Mutating a minibinder against a Legionellaceae DUF3775 protein

A histidine on a loop between helices stood out in the binding site of this target, a DUF3775 domain-containing protein from Legionellaceae. Around it lay aromatic, polar and acidic side chains. All structures and binding effects described here were computed, and none was observed in an experiment.

Target sequence: MLNIEPHKIRDILNQIKCFQEKEDEYPKLTCEKDSLYVLSDPWYQSVLNKINTLPPDQQATLVALLYLGHGDFKKSEWTEAFAIAHDQLTNHIGQYLLSQPKVINYIENGLKILGFTN

Starting binder, 74 residues: SEKEIRIEIHKLKPQIFDTAITIEELQWVIYGDPPFGYPPPYFNEGYDKEELIEMLKENREKLRELVEKLEALQ

Backbone model:
């Protein structure tokens, strides 16, 4: 099945949601979401650390779920999506995931496509 | 195909983001204070200032090449 438990994935998504709800309280004056302001946020740093300390295979799973939930791959193409995600891992995957406003929606949709529910 | 273009964009975006952040970290290590936690791990690996400046130049060129590739797909 998945190399990371779905409830652990949902835990990460809930932490992202808490950060995004706090971010929505700030004026959106730039495309970078006031990057200096974001970098000092302890919720942002906590979520970054949680994602970036996952084993690489689990980081690749999160990215592949994003690809699947974004619509770039069908369910039957999961192995391809995972291989691409794993090949493209960097030291800043947490930052990459958190830079996307719809990351929660995409990963949740990816889980749904794979048949995982709460 | 449209799928192949989307896949290539997804391959490029993590690399662009990583390279952009690496440039910011190098600039902070070379010229200023990092915004959080001191410093990125590669700073503690014994690189001297001249080596860090060379890494900065290499990453700037890499970023330019990656952005050009991304723009060519759009």

The binder's first helix ran from the target's Asp72, Phe73 and Glu77, past Tyr67, Gln88 and Tyr96, to that histidine, His92. The binder loop that followed reached the target's Leu39, Ser40 and Gln45. Each mutant was made from the current lead, the best design up to that point, and compared with it. Mutations always refer to the binder.

Mutant 1. K3H/E25D altered both ends of the first helix. Lys3 had rested on target Phe73 and formed a salt bridge with Glu77, while Glu25 had hydrogen-bonded to target His92. The mutant was expected to be a much weaker binder. It could not be placed reliably on the target, so its contacts were unknown. Histidine is mostly uncharged and aspartate is shorter than glutamate, so either interaction may have failed.

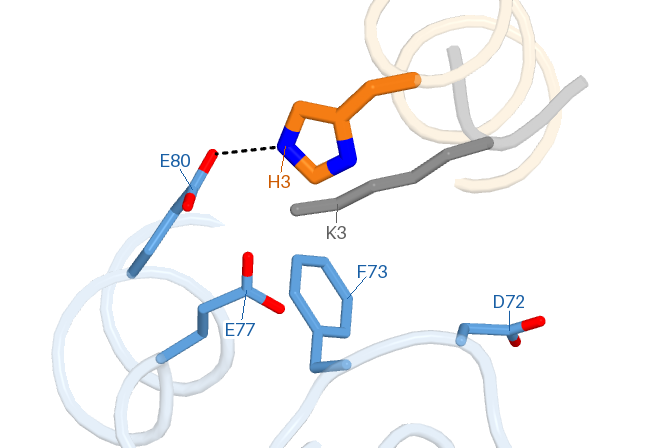
K3H near target Asp72, Phe73, Glu77 and Glu80, with the old side chain in gray, the new one in orange and target residues in blue. The close-ups each come from a single predicted structure, whose polar contacts are dashed; only those that persist from model to model count as bonds in the text.

Mutant 2. R6Q/E25S replaced Arg6, which had a salt bridge to target Asp72, and again Glu25, the partner of His92. This pair was predicted to be damaging. Once more no dependable binding arrangement emerged, and the removal of two charged contacts was a plausible cause.

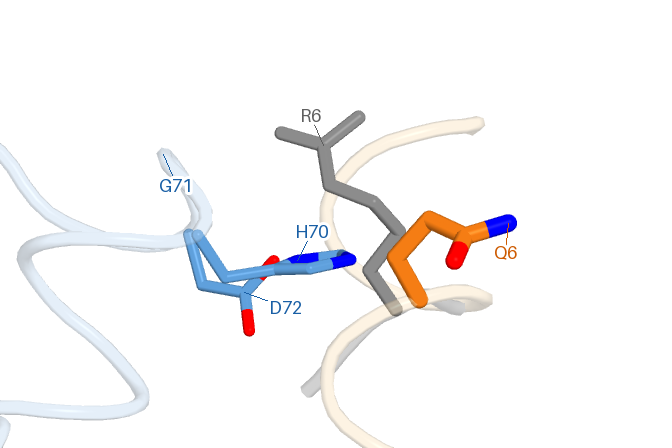
R6Q beside target His70, Gly71 and Asp72.

Mutant 3. I21M/T22N changed neighbours in the first helix. Ile21 had lain against target His92 and Gln95, and Thr22 had only grazed His92. The prediction was strongly advantageous, and both mutations entered the current lead. Met21 kept the His92 contact but left Gln95, while Asn22 remained peripheral. Binder Phe17 and Glu25 now pressed against His92, and binder Tyr38 hydrogen-bonded to Gln95. Flexible, unbranched methionine may have let these neighbours settle, although its effect was not separated from that of Asn22.

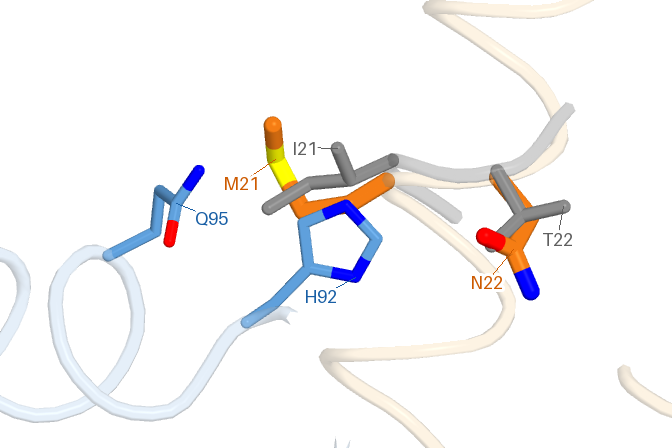
I21M and T22N with target His92 and Gln95.

Mutant 4. K3L/P35W exchanged Lys3, now paired with target Glu77 and Glu80, and the loop residue Pro35, which sat on target Leu36 and Leu39. A weaker binder was expected. Leu3 touched target Phe73 but could form no salt bridge, and Trp35 found no lasting partner. The hydrogen bond from binder Tyr38 to target Gln95 also disappeared. Extra hydrophobic bulk apparently did not make up for the lost charge and compact proline.

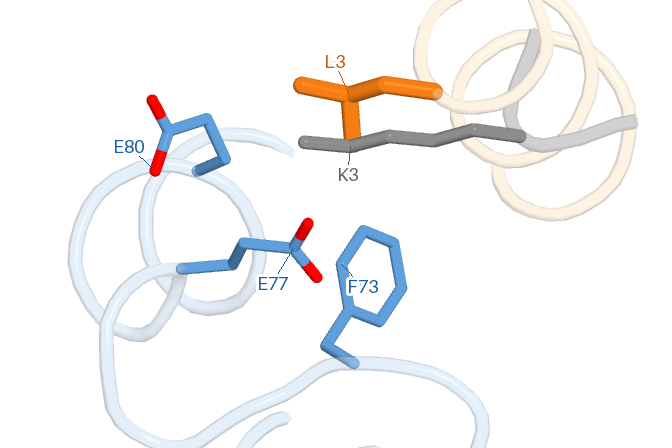
K3L among target Phe73, Glu77 and Glu80.

Mutant 5. D18S/E25D shortened two acidic residues that hydrogen-bonded to target His92, of which Asp18 also touched Thr90. The combination was predicted to be severely damaging. Ser18 preserved its hydrogen bond, but Asp25 hardly reached the histidine, and binder Trp28 and Pro35 came away from target Leu39. Lost reach at position 25, lost charge at 18, or both could have been responsible.

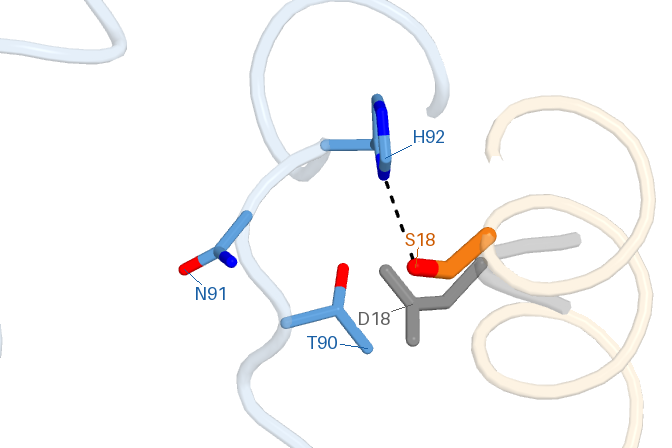
D18S next to target Thr90, Asn91 and His92.

Mutant 6. In H10L/P39K, the outgoing His10 had contacted and hydrogen-bonded to target Tyr67 and Asp72, and binder Pro39 had touched target Leu48. This mutant was expected to be a far stronger binder and became the current lead. Leu10 gave up the hydrogen bonds but nestled against target Tyr67, Asp72 and Phe73, whereas Lys39 made no persistent contact. A nonpolar side chain probably suited the two aromatic rings better, though an indirect contribution from Lys39 remained possible.

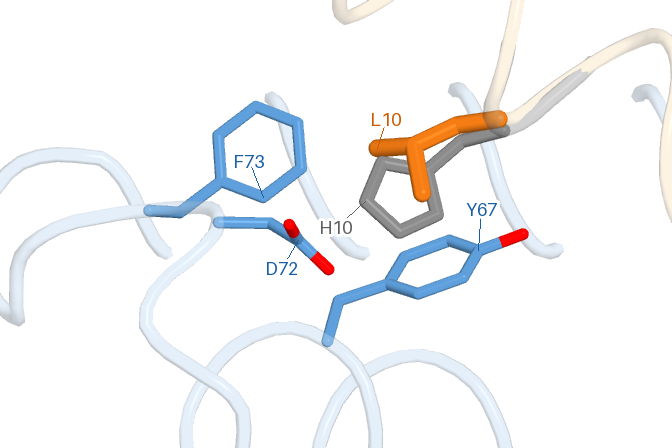
H10L against target Tyr67, Asp72 and Phe73.

Mutant 7. K3R/P14H/E25M involved Lys3 at target Glu77 and Glu80, Pro14 on target Tyr96, and Glu25 at His92. Together the mutations were predicted to be highly damaging. Arg3 retained the salt bridges, and His14 added a hydrogen bond to target Tyr67 and contact with Gln88. However, Met25 scarcely met His92, and binder Asp18 and Gln15 lost their hydrogen bonds to target His92 and Gln88, respectively. The disrupted polar network likely outweighed the additions.

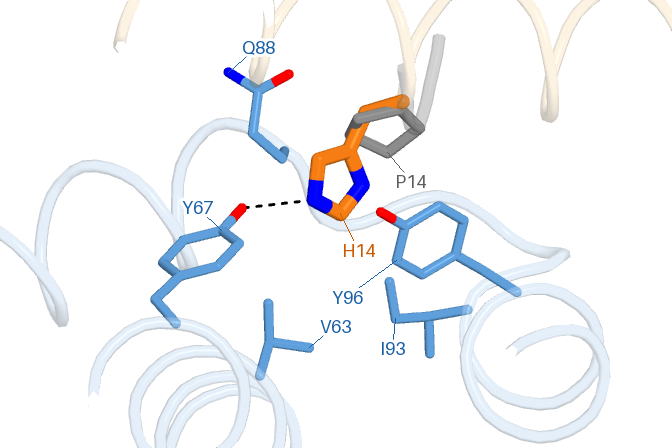
P14H with target Tyr67, Gln88, Ile93 and Tyr96.

Mutant 8. L10R/D18H substituted Leu10, from the target's Tyr67 and Phe73 patch, and Asp18, from beside Thr90 and His92. The result was expected to be a much weaker binder. Arg10 formed a salt bridge with target Asp72 but left Phe73, and His18 hydrogen-bonded to target Asn91 and His92. These attractive-looking bonds may not have repaid the cost of putting a charge against an aromatic patch and removing an acid near the histidine.

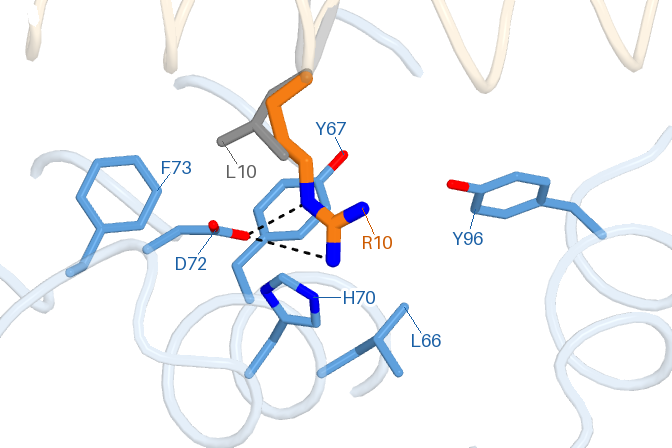
L10R near target Tyr67, His70, Asp72 and Phe73.

Mutant 9. E25L/F36N removed Glu25 from target His92 and changed binder Phe36, whose hydrogen bonds to target Ser40 and Gln45 involved the backbone. Heavy damage was predicted. Leu25 made only glancing contact, Asn36 had no stable partner, and adjacent Pro35 and Gly37 lost their holds on target Leu39 and Gln45. This suggested that even backbone bonds can depend on side chains to position a loop.

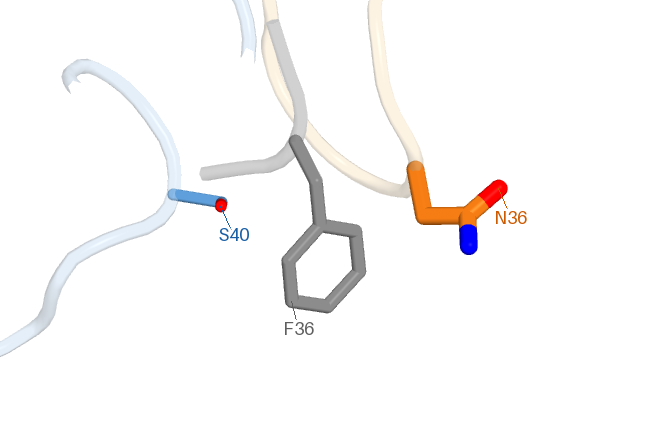
F36N by target Ser40.

Mutant 10. K11T/E25Q/G37Q changed Lys11, which leaned on target Gln88, Glu25 at His92, and Gly37, which had a backbone hydrogen bond to target Gln45. Binding was expected to be far weaker. Thr11 and Gln25 kept their predecessors' contacts, but Gln37 did not, and binder Pro35 and Phe36 let go of target Leu39 and Ser40. The loop may have needed glycine's backbone freedom, or His92 may have preferred a charged partner to a neutral amide.

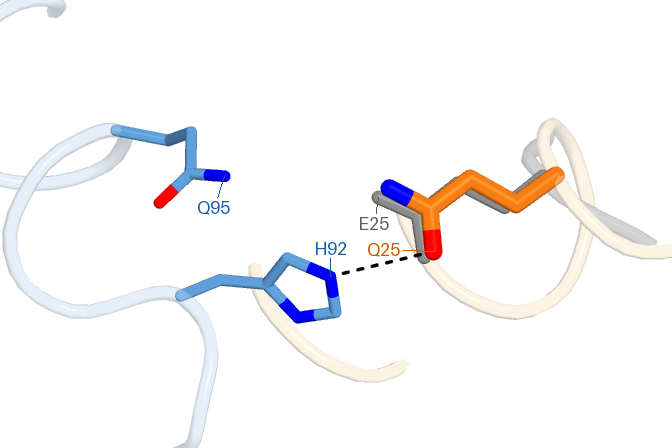
E25Q with target His92 and Gln95.

Mutant 11. E25L/P35H replaced Glu25 at target His92 and Pro35 on target Leu36 and Leu39. It was predicted to be very damaging. The binder shifted on the target, with Leu25 only brushing the surface and His35 making no steady contact. Binder Trp28 also lost target Leu39. Disturbing the helix and loop anchors together probably allowed the movement.

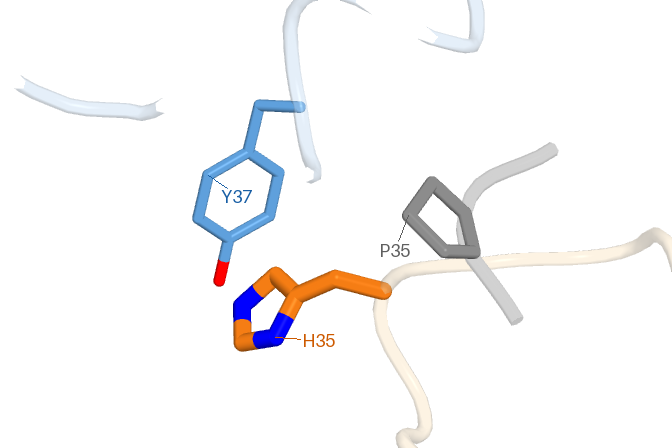
P35H near target Tyr37, with the old binder laid onto the new pose.

Mutant 12. R6H/F17L/Y38S reduced three large side chains. Arg6 had hydrogen-bonded to the backbone of target Asp72, and Phe17 had covered target His92, Gln95, Tyr96 and Ser99. Tyr38 had touched target Leu39 and Leu48 and hydrogen-bonded to Gln95. The mutant was expected to be a weaker binder. His6 still bonded to Asp72, but Leu17 reached only Gln95 and Tyr96, and Ser38 just skimmed Gln45. The smaller replacements likely left aromatic-sized spaces unfilled.

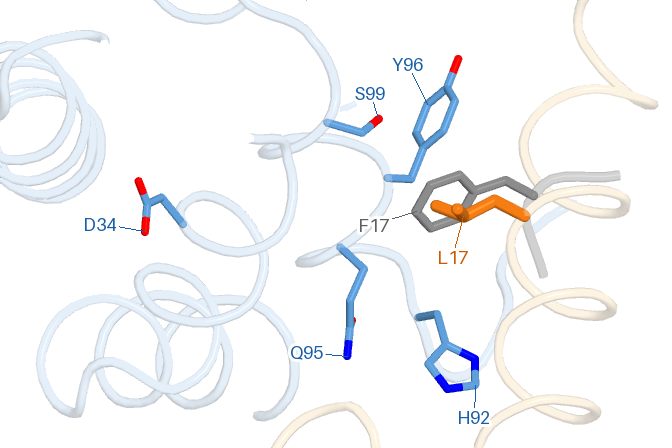
F17L among target His92, Gln95, Tyr96 and Ser99.

Mutant 13. F17W/E25D enlarged Phe17, which spanned target His92, Gln95, Tyr96 and Ser99, and shortened Glu25 at His92. The predicted effect was markedly damaging. Despite its size, Trp17 touched only Tyr96 and Ser99, and Asp25 again fell short of bonding to the histidine. Binder Gly37 and Tyr38 lost hydrogen bonds too. Tryptophan may have fitted poorly, but Asp25 had appeared in other weakened predictions and could have accounted for this one.

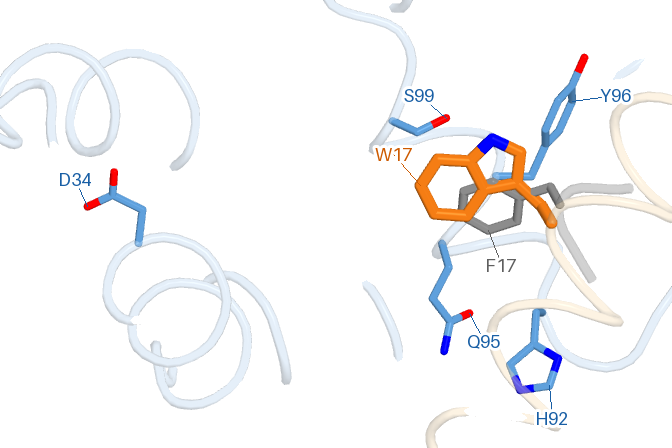
F17W beside target His92, Gln95, Tyr96 and Ser99.

Mutant 14. K3E/K11D reversed the charges of Lys3, paired with target Glu77 and Glu80, and Lys11, which rested on target Gln88. A far weaker binder was expected, and no trustworthy complex was obtained. Repulsion between Glu3 and the target's glutamates was a reasonable explanation, with the share of Asp11 unknown.

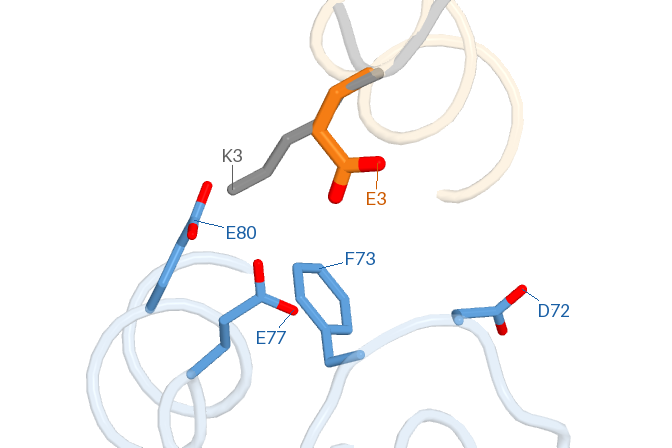
K3E near target Phe73, Glu77 and Glu80, with the mutant laid onto the earlier design's pose.

Mutant 15. P14I/Y31K/P41S changed Pro14, on target Tyr96, along with Tyr31 and Pro41, neither of which had a regular target partner. The set was predicted to be advantageous, and all three passed into the current lead. Ile14 touched both Gln88 and Tyr96, Ser41 gained a hydrogen bond to target His92, and Lys31 stayed out of the interface. Binder Ile7 regained target Phe73, while Phe17 left His92. Fuller packing, removal of a proline from the helix and the new hydrogen bond could each have helped.

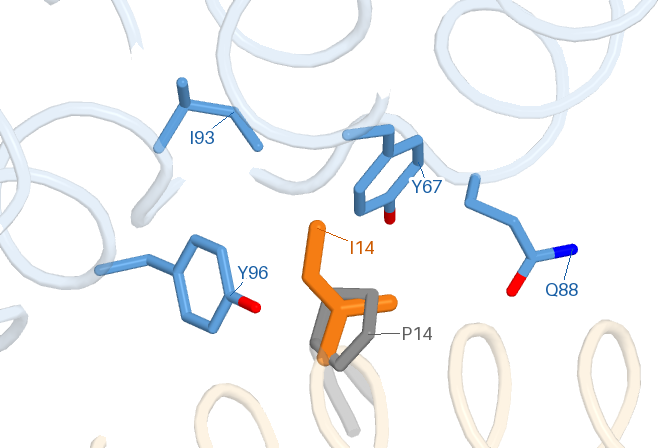
P14I with target Tyr67, Gln88, Ile93 and Tyr96.

Mutant 16. W28L/F43D replaced Trp28, which lay on target Leu36 and Leu39, and Phe43, which had no consistent target contact. The mutant was expected to be a weaker binder. Leu28 barely reached the leucines and Asp43 remained unengaged, while binder Phe36 and Gly37 lost their backbone hydrogen bonds to target Ser40 and Gln45. Either aromatic residue may have been bracing the loop.

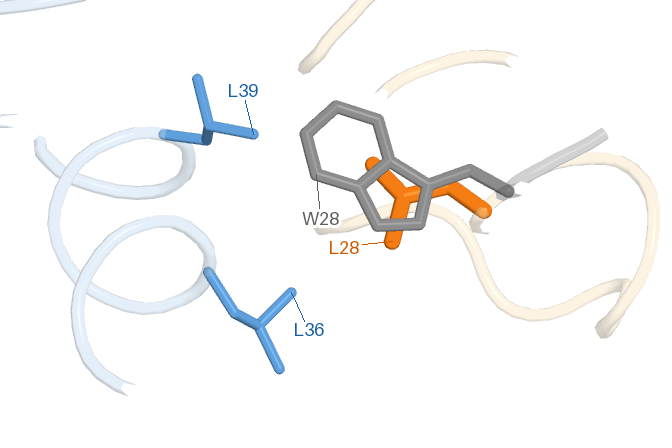
W28L opposite target Leu36 and Leu39.

Mutant 17. I14N/F17V/D18N altered the middle of the first helix. Ile14 had touched target Gln88 and Tyr96, Phe17 target Gln95, Tyr96 and Ser99, and Asp18 target Thr90 and His92. Severe damage was predicted. Asn14 hydrogen-bonded to the Gln88 backbone and Asn18 kept the His92 bond, but Val17 missed Ser99, and binder Leu10 lost target Phe73. Less nonpolar cover over Tyr96 and the missing negative charge were both plausible causes.

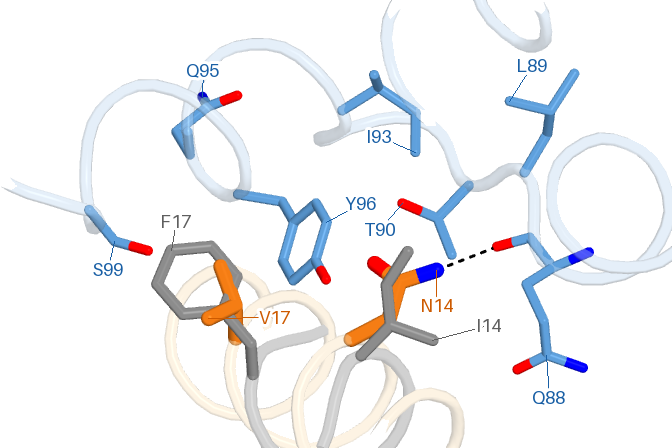
I14N and F17V with target Gln88, Thr90, Gln95, Tyr96 and Ser99.

Mutant 18. E24L/I53K changed Glu24 in the first helix and Ile53 in the second, neither in steady contact with the target. The pair was predicted to be tolerated, with essentially no change, and the current lead was retained. The new side chains also stayed clear of the target, which probably explained the indifference.

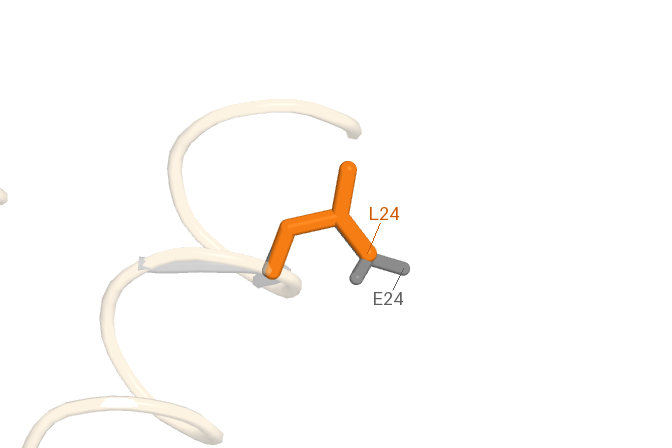
E24L, with no target residue close enough to be drawn.

The best design overall was mutant 15, carrying H10L/P14I/I21M/T22N/Y31K/P39K/P41S. It was expected to be a far stronger binder than the start, and its interface was predicted with confidence.

Final sequence: SEKEIRIEILKLKIQIFDTAMNIEELQWVIKGDPPFGYKPSYFNEGYDKEELIEMLKENREKLRELVEKLEALQ

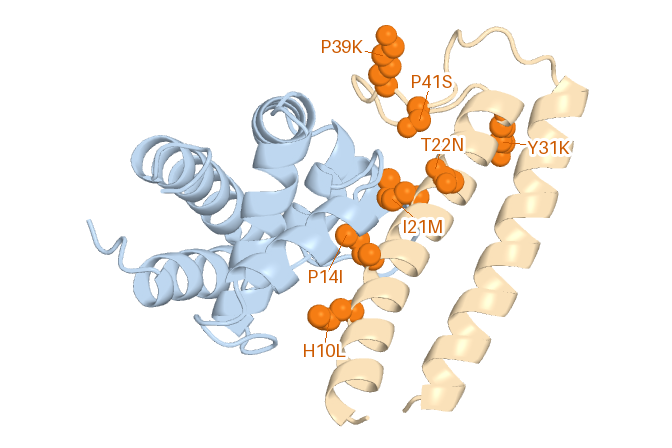
The whole final complex, with the target in pale blue, the binder in pale orange and side chains that differ from the start as orange spheres.

Because mutations always came in groups, the preferences at single positions remained inferences. The predictions favored surrounding target His92 with binder Asp18, Met21, Glu25 and Ser41. Every mutant that replaced Asp18 or Glu25 was predicted to bind more weakly, even when the hydrogen bond survived, pointing to acids at both positions and a long one at 25. Along the helix, they favored a positive residue at 3 for target Glu77 and Glu80, nonpolar Ile7 and Leu10 at the target's Phe73 and Tyr67 patch, and Ile14 and Phe17 over target Tyr96, with binder Lys11 and Gln15 meeting target Gln88.

Beyond that, the predictions favored binder Trp28, Pro35 and Tyr38 against the target's leucines, with Phe36 and Gly37 preserving the loop's backbone bonds to target Ser40 and Gln45. They argued against an acid at position 3, polar residues at 10 or 14, smaller replacements for the interface aromatics, and bulky residues at 35 or 37.